# Mutating a nanobody against a Sphingomonas histidine kinase

The target was a histidine kinase from Sphingomonas, possibly a single domain of it: MFVQPLPGSGLCARDPLIPLPAAWECDLDTNAIRWSPGVYDLFGIPRGAPVTRDDIVAMYTPESRGLLEAVRSRAIAEGGSFTIDVQIQRRDGAVRRMRLTADVQFEQGRPVRLYGTKLDVTDE

The starting nanobody, numbered sequentially along its chain, was: QLQLVESGGGLVQAGGSMRLSCAASGSISDLVMGWHRQAPGKQRELVAAIKEQLTFYDDSVKGRFTISRDNTKNTVYLQMNSLKVEDTAVYYCARLDEDGDKKWYWGQGTQVTVSS

Modelled complex:
């Protein structure tokens, strides 16, 4: 009986694509939003495509908007980071669960910027 | 308007468990509901929130606390496990006025005291 070598046994190294957290930020004075390419991909939007804040808000499910508003407003008022799992619906109808992290940058005691990561956690 | 009444607080030893209840005077099914707490000399902080099946937890309580709701009884719960002395606070049930002023509206609160 012969033992066959496993071809490319380090090939459990064909790792599944592991989604990586993607950076985002929001200027709190202007409400300007900046997305890294991974955030466009998560929302199913072509990278760099023109997207308004209203377009983005409309992609969150109504229950996600409510929870996120509550947590975001507290972080801005009190300072502090948060992590929340919310849901979006892409324009093609696909629903994705998204883990959003955020922290608040202060300048001279005033909140000036939100920043963090977004991660697709649908398959967790 | 919508009244919120907390119950279930009291004294508990560290490592113990406690369940808080919040009875609402009307429907909560479409609302963001939450639990806040305030320790002496500290600011009130959001501990947990729920809308529909989505939940949020502060990092200090993740894995130990569970928020839930029973819409047929208009009741929100907070199951608190592995309690620490640092969890000592007045706990308030709250609703968010999403469509109005975006502010929380709290009940009277219930005291939770965790002894070592």
């Amino acid at each position: 009986m012969f033992v066959q070598p496993l071809p490319g046994s380090g090939l459990c190294a064909r790792d599944p694509l592991i989604p990586l957290p993607a950076a985002w930020e929001c200027d709190l004075d202007t409400n300007a939003i900046r997305w890294s390419p991974g955030v466009y991909d998560l929302f199913g939007i072509p990278r760099g495509a023109p997207v308004t804040r209203d377009d983005i808000v409309a992609m969150y499910t109504p229950e996600s908007r409510g929870l996120l508003e509550a947590v975001r407003s507290r972080a801005i008022a009190e300072g502090g980071s948060f992590t929340i799992d919310v849901q979006i619906q892409r324009r093609d109808g696909a629903v994705r669960r998204m883990r959003l992290t955020a922290d608040v940058q202060f300048e001279q005691g005033r909140p000036v910027r939100l920043y963090g990561t977004k991660l697709d956690v649908t398959d967790e | 308007q919508l009244q919120l009444v907390e119950s279930g607080g009291g004294l508990v030893q560290a490592g113990g468990s406690m369940r808080l209840s919040c009875a609402a005077s009307g429907s909560i099914s479409d609302l963001v509901m939450g639990w806040h707490r305030q320790a002496p000399g500290k600011q009130r902080e959001l501990v947990a929130a729920i809308k529909e099946q989505l939940t949020f937890y502060d990092d200090s309580v993740k894995g130990r606390f569970t928020i839930s709701r029973d819409n047929t009884k208009n009741t929100v719960y907070l199951q608190m496990n592995s309690l620490k002395v640092e969890d000592t606070a007045v706990y308030y049930c709250a609703r968010l006025d999403e469509d109005g002023d975006k502010k929380w509206y709290w009940g009277q609160g219930t005291q939770v005291t965790v002894s070592s």

All structures and effects on binding described here were computed, not measured in an experiment.

## 1. F56L

Phe56, in the binder's CDR2, rested against the target's helix residue Val71 and strand residues Phe82 and Ile84. With F56L, the predicted interface was far worse than that of the starting nanobody, which remained the baseline. No reliable binding pose emerged. Leucine is also hydrophobic, so this patch probably needed the size or flat shape of a ring.

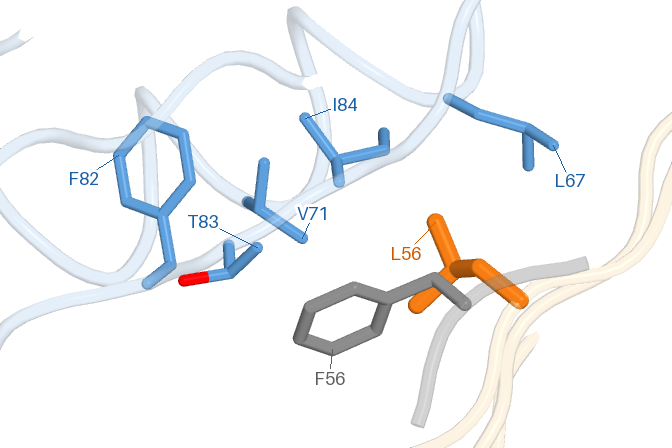
F56L beside target Val71, Phe82 and Ile84, with the old side chain gray, the new one orange and target residues blue. Throughout, dashed lines are the polar contacts of just the one model drawn; a bond that most other predictions lack is treated as absent in the text.

## 2. L54V

This design examined L54V, shortening a CDR2 leucine that contacted target Glu63 and Ser64. Predicted binding was diminished, and the baseline stood. The variant could not be placed with confidence, but valine may have been too short to reach the start of the helix.

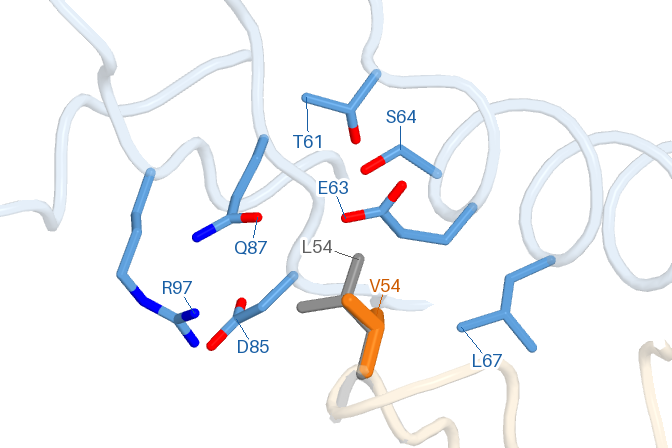
L54V overlaid on the earlier pose, near target Glu63, Ser64 and Leu67.

## 3. E98L

Glu98 in CDR3 lay against Gly66 of the target helix. With E98L, modelled binding suffered, so glutamate stayed. The pose was uncertain, leaving no contacts to explain the loss, though hydrophobicity alone was apparently not enough here.

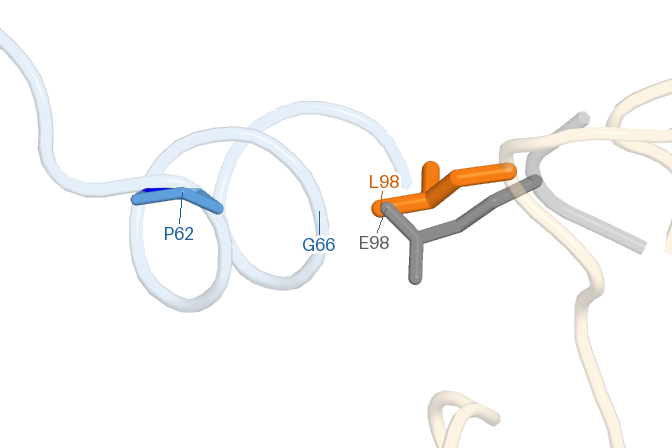
E98L with target Pro62 and Gly66.

## 4. F56V/E98W

Binder Phe56 covered target Val71, Phe82 and Ile84, while binder Glu98 met Gly66. Bearing F56V/E98W, the nanobody was predicted to bind far less strongly, and neither mutation was kept. There was no dependable pose. Losing the ring at 56 could account for this, as in design 1, so the effect of tryptophan remained unknown.

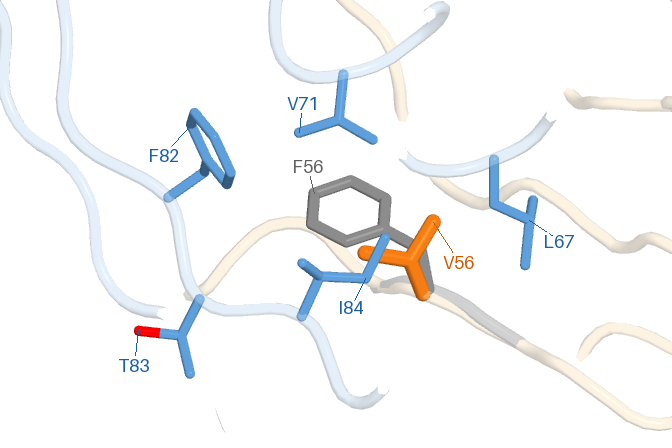
F56V superposed on the earlier pose, beside target Val71, Phe82 and Ile84.

## 5. I50E/W104Y

Ile50 in CDR2 grazed target Leu67, and Trp104 in CDR3 sat against target Ala70. Together, I50E/W104Y pushed predicted binding downward and was dropped. The new contacts could not be established. A charge near hydrophobic Leu67, a smaller ring over Ala70, or both may have been responsible.

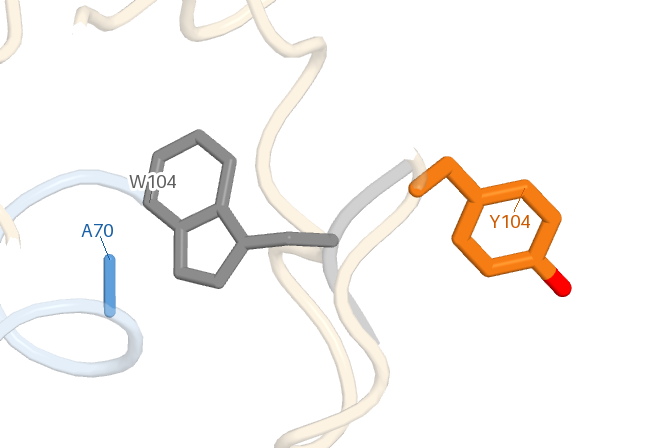
W104Y overlaid on the earlier pose, next to target Ala70.

## 6. K51N

Lys51 in CDR2 lay along target Glu63. The computed interface for K51N was far worse than the baseline's, so lysine stayed. No trustworthy pose was obtained. Asparagine is shorter and neutral, which suggested that lysine's reach or positive charge mattered beside the acidic Glu63.

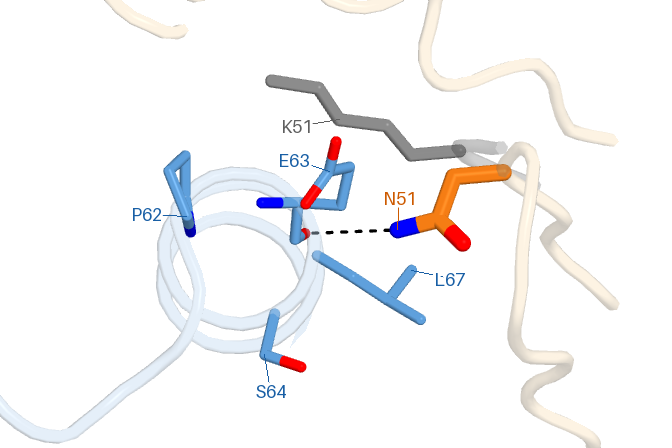
K51N near target Pro62, Glu63, Ser64 and Leu67.

## 7. E52G/F56Y

This design paired E52G, where the binder contacted target Glu63, with F56Y, where it covered Val71, Phe82 and Ile84. Predicted binding was enhanced, and the pair became the baseline.

Gly52 only brushed target Glu63, while Tyr56 rested on Val71 and Ile84. Removing one of two neighbouring negative charges may have eased repulsion, and tyrosine preserved the ring that leucine and valine lacked. Neither mutation was tested alone, so the gain belonged to the pair.

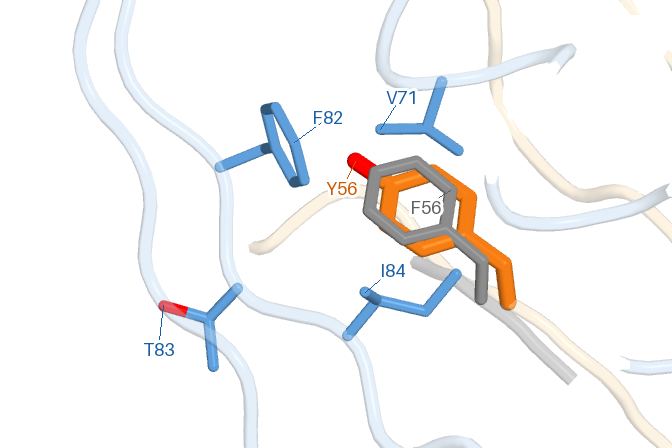
F56Y against target Val71, Phe82, Thr83 and Ile84.

## 8. V32I/A49Y

Val32 in CDR1 contacted target Gly66, and Ala49 in CDR2 just reached target Leu67. With V32I/A49Y, computed binding suffered, and the baseline held. The binding geometry was unresolved. Both mutations added bulk close to the helix, where there may have been little room.

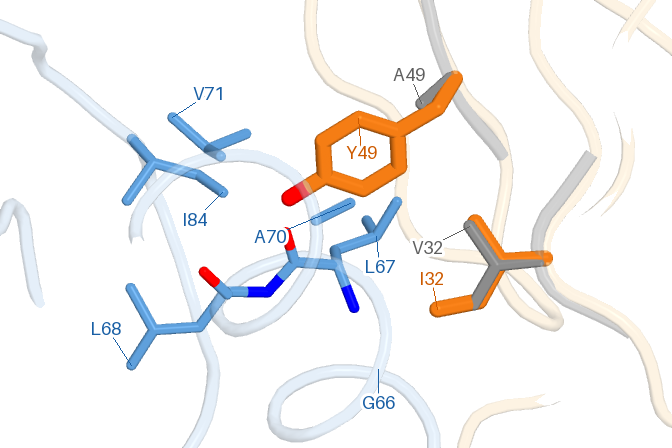
V32I/A49Y laid over the earlier pose, around target Gly66, Leu67, Ala70 and Val71.

## 9. E98Y

In the baseline, binder Glu98 now only skimmed target Arg65 and Gly66. Carrying E98Y, the nanobody was predicted to bind far more strongly, and this design became the baseline.

Tyr98 lay against target Arg65, Gly66 and Glu69. Elsewhere, binder Val32 gained contact with target Leu67, and framework Leu46 with target Val71. Glycine leaves an open spot on a helix, which a flat ring could plausibly cover better than the branched leucine of design 3. Because leucine had also removed the charge, neutralization alone was an unlikely explanation.

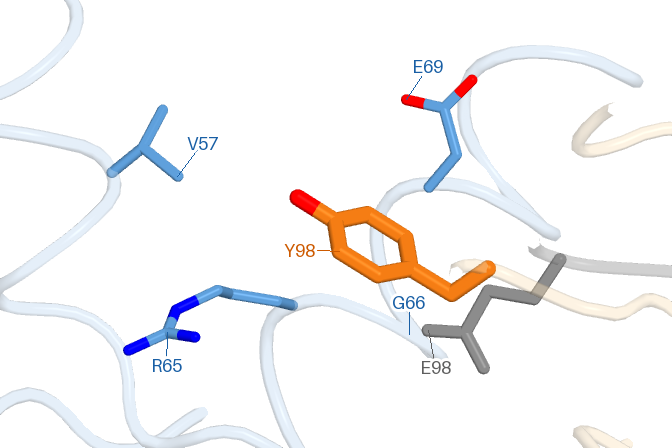
E98Y beside target Arg65, Gly66 and Glu69.

## 10. Q53G

Gln53 in CDR2 made a backbone hydrogen bond to target Glu63. Q53G moved predicted binding essentially nowhere and was not adopted. Gly53 kept only a light contact with Glu63, suggesting that the glutamine side chain contributed little.

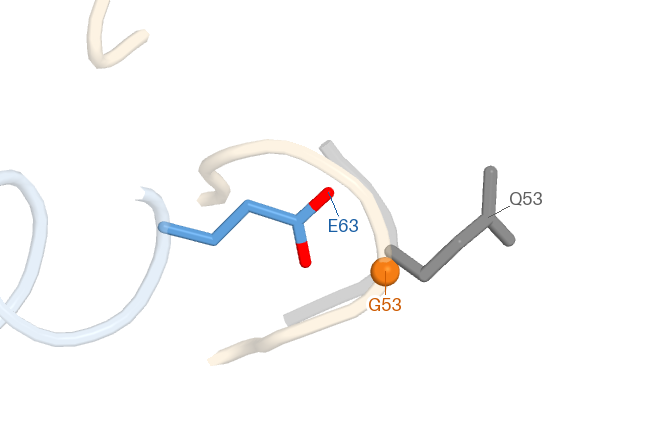
Q53G next to target Glu63.

## 11. L54N/Y56V

Binder Leu54 contacted target Glu63 and Ser64, while binder Tyr56 covered Leu67, Val71 and Ile84. The modelled interface for L54N/Y56V was far worse than that of the baseline, which was retained. No convincing pose was found. The result fitted earlier losses on replacing Leu54 or removing the ring at 56, though the two effects could not be separated.

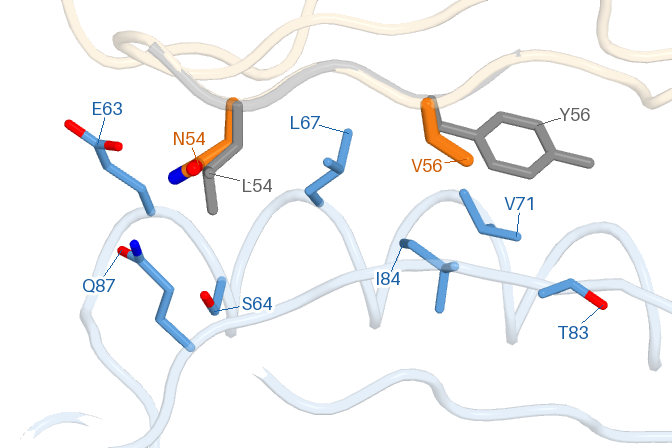
L54N/Y56V overlaid on the earlier pose, with target Glu63, Ser64, Leu67, Val71 and Ile84.

## 12. T55V

Here T55V was examined, at a CDR2 position in slight contact with target Leu67. Predicted binding was largely unaffected, and threonine stayed. Val55 touched Leu67 just as lightly, so exchanging a hydroxyl for a methyl group probably made little difference to the target.

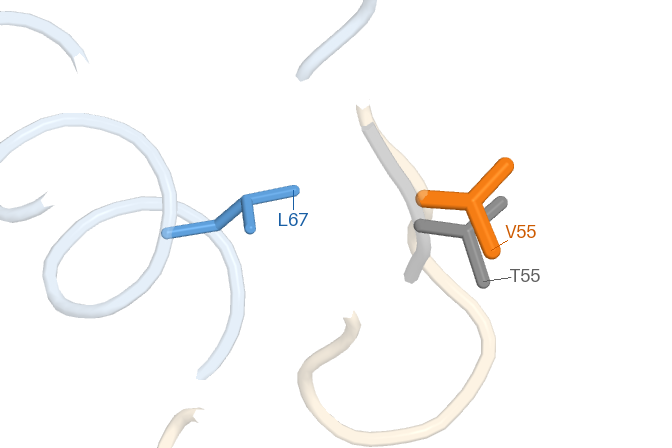
T55V near target Leu67.

## 13. L96K

Leu96 in CDR3 rested on target Ala70. With L96K, predicted binding suffered, and the baseline was unchanged.

Lys96 still met Ala70, and binder Tyr56 and Asp99 gained contacts with target Thr83 and Gly66, respectively. However, binder Tyr98 lost its packing against Arg65 and Gly66, as did Leu46 against Val71. A charge over nonpolar Ala70 may have been a poor match that disturbed the surrounding interface.

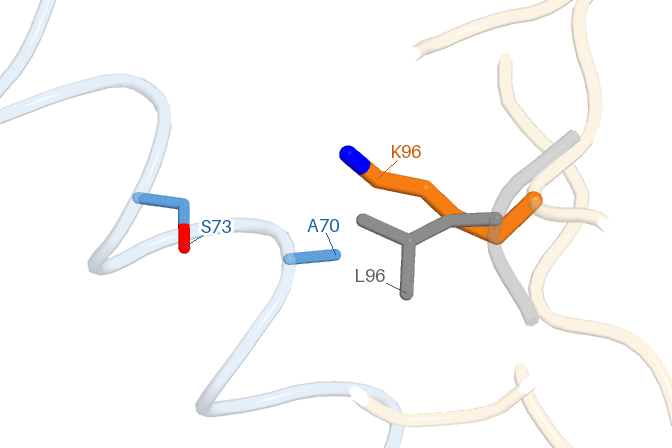
L96K with target Ala70 and Ser73.

## 14. I50L

Binder Ile50 made marginal contact with target Leu67. Bearing I50L, the nanobody was expected to bind with about the same strength, and isoleucine was retained. Leu50 was equally peripheral, as might be expected of so conservative a swap. New contacts from binder His36 to target Arg74 and binder Tyr56 to target Thr83 brought no evident benefit.

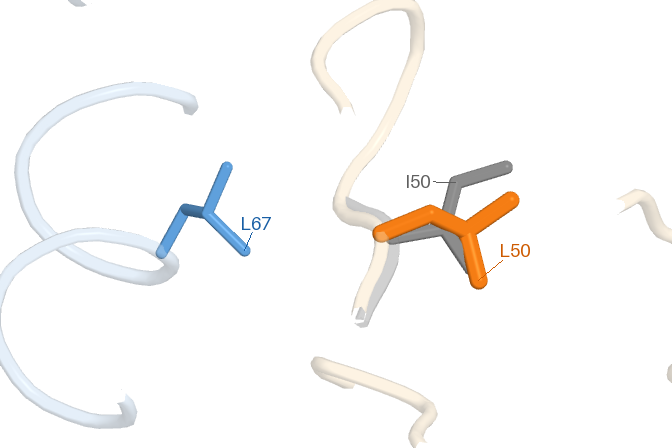
I50L beside target Leu67.

## 15. V32F/A49W

Binder Val32 now nestled against target Gly66, Leu67 and Ala70, while binder Ala49 grazed Leu67. V32F/A49W pushed computed binding sharply downward and was discarded. The complex could not be modelled reliably. These side chains were larger than those in design 8 and the loss was greater, consistent with crowding at one or both positions.

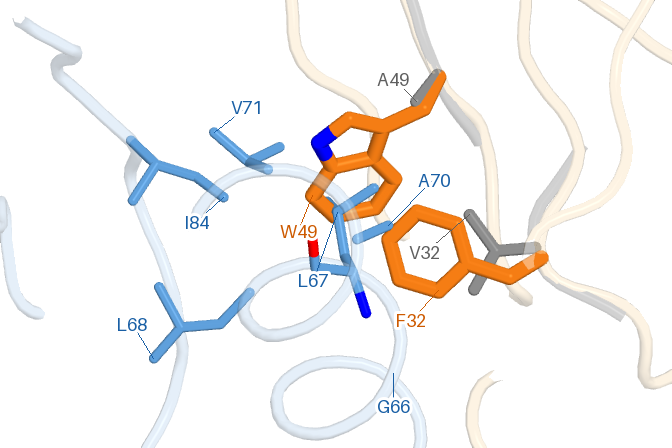
V32F/A49W superposed on the earlier pose, around target Gly66, Leu67, Ala70 and Val71.

## 16. L96F

L96F replaced the CDR3 leucine that sat on target Ala70. Its predicted interface was better than the baseline's, and it was carried forward.

Phe96 spanned target Glu69, Ala70 and Ser73, although binder Tyr98 lost its contact with Arg65. Unlike lysine, phenylalanine kept this position nonpolar, and its broad ring probably helped by reaching the next turn of the helix.

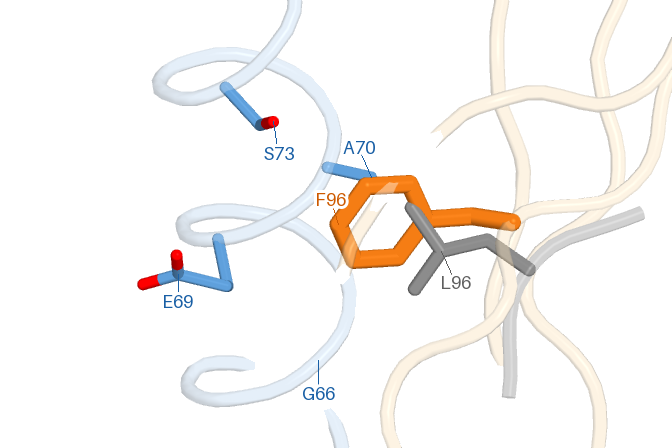
L96F against target Glu69, Ala70 and Ser73.

## 17. A49F/W104V

Binder Ala49 lightly touched target Leu67. Binder Trp104 now lay against target Ala70 and Arg74 and hydrogen-bonded to the Ala70 backbone. When A49F/W104V was examined, predicted binding was greatly diminished, and the baseline stood. The pose was too uncertain to interpret. Valine cannot supply tryptophan's broad surface or side-chain hydrogen bond, and phenylalanine may have crowded position 49, so either could have contributed.

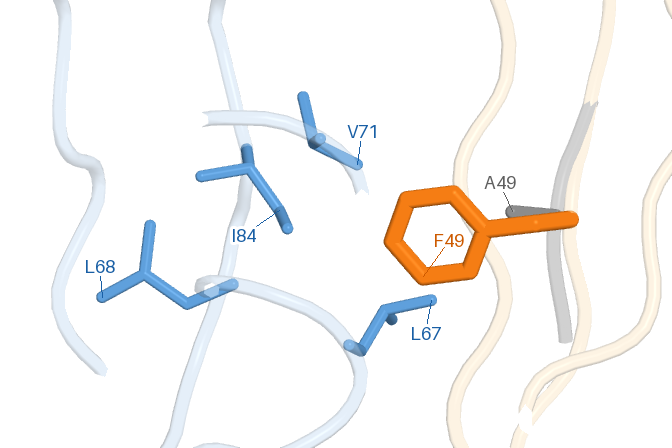
A49F laid over the earlier pose, near target Leu67, Leu68, Val71 and Ile84.

## What the predictions favor

The best design carried E52G/F56Y/L96F/E98Y. Its interface was modelled with confidence, and it was predicted to bind far better than the starting nanobody.

Its sequence was: QLQLVESGGGLVQAGGSMRLSCAASGSISDLVMGWHRQAPGKQRELVAAIKGQLTYYDDSVKGRFTISRDNTKNTVYLQMNSLKVEDTAVYYCARFDYDGDKKWYWGQGTQVTVSS

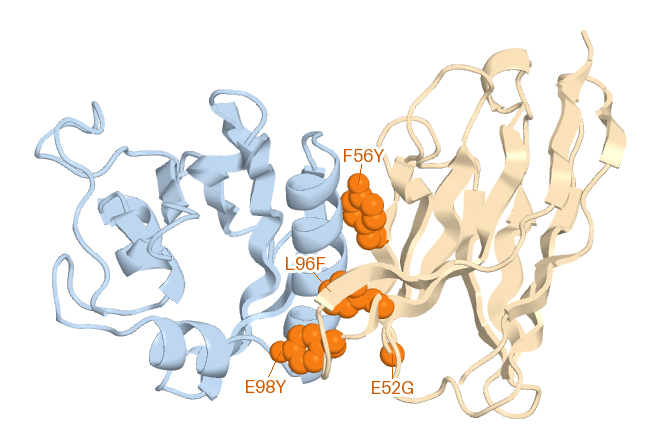
The final complex, with the target pale blue, the binder pale orange and the side chains of E52G/F56Y/L96F/E98Y as orange spheres.

The predictions favor a binder that lays aromatic rings along the target helix from Gly66 to Arg74. Tyrosine suits binder position 98 over Gly66 and Glu69, phenylalanine suits 96 over Ala70 and Ser73, and tryptophan at 104 supplies packing and a hydrogen bond. Position 56 needs a ring to bridge the helix and the hydrophobic strand residues Phe82 and Ile84.

Near target Glu63, the favored binder keeps Lys51 and Leu54, with glycine at 52 supported only in combination with Tyr56. Binder positions 50, 53 and 55 tolerated leucine, glycine and valine, respectively, without gain. The predictions argue against aliphatic replacements at 56, lysine at 96, leucine at 98, shorter side chains at 51 or 54, and added bulk at 32 and 49, although those last two were only ever changed in double mutants.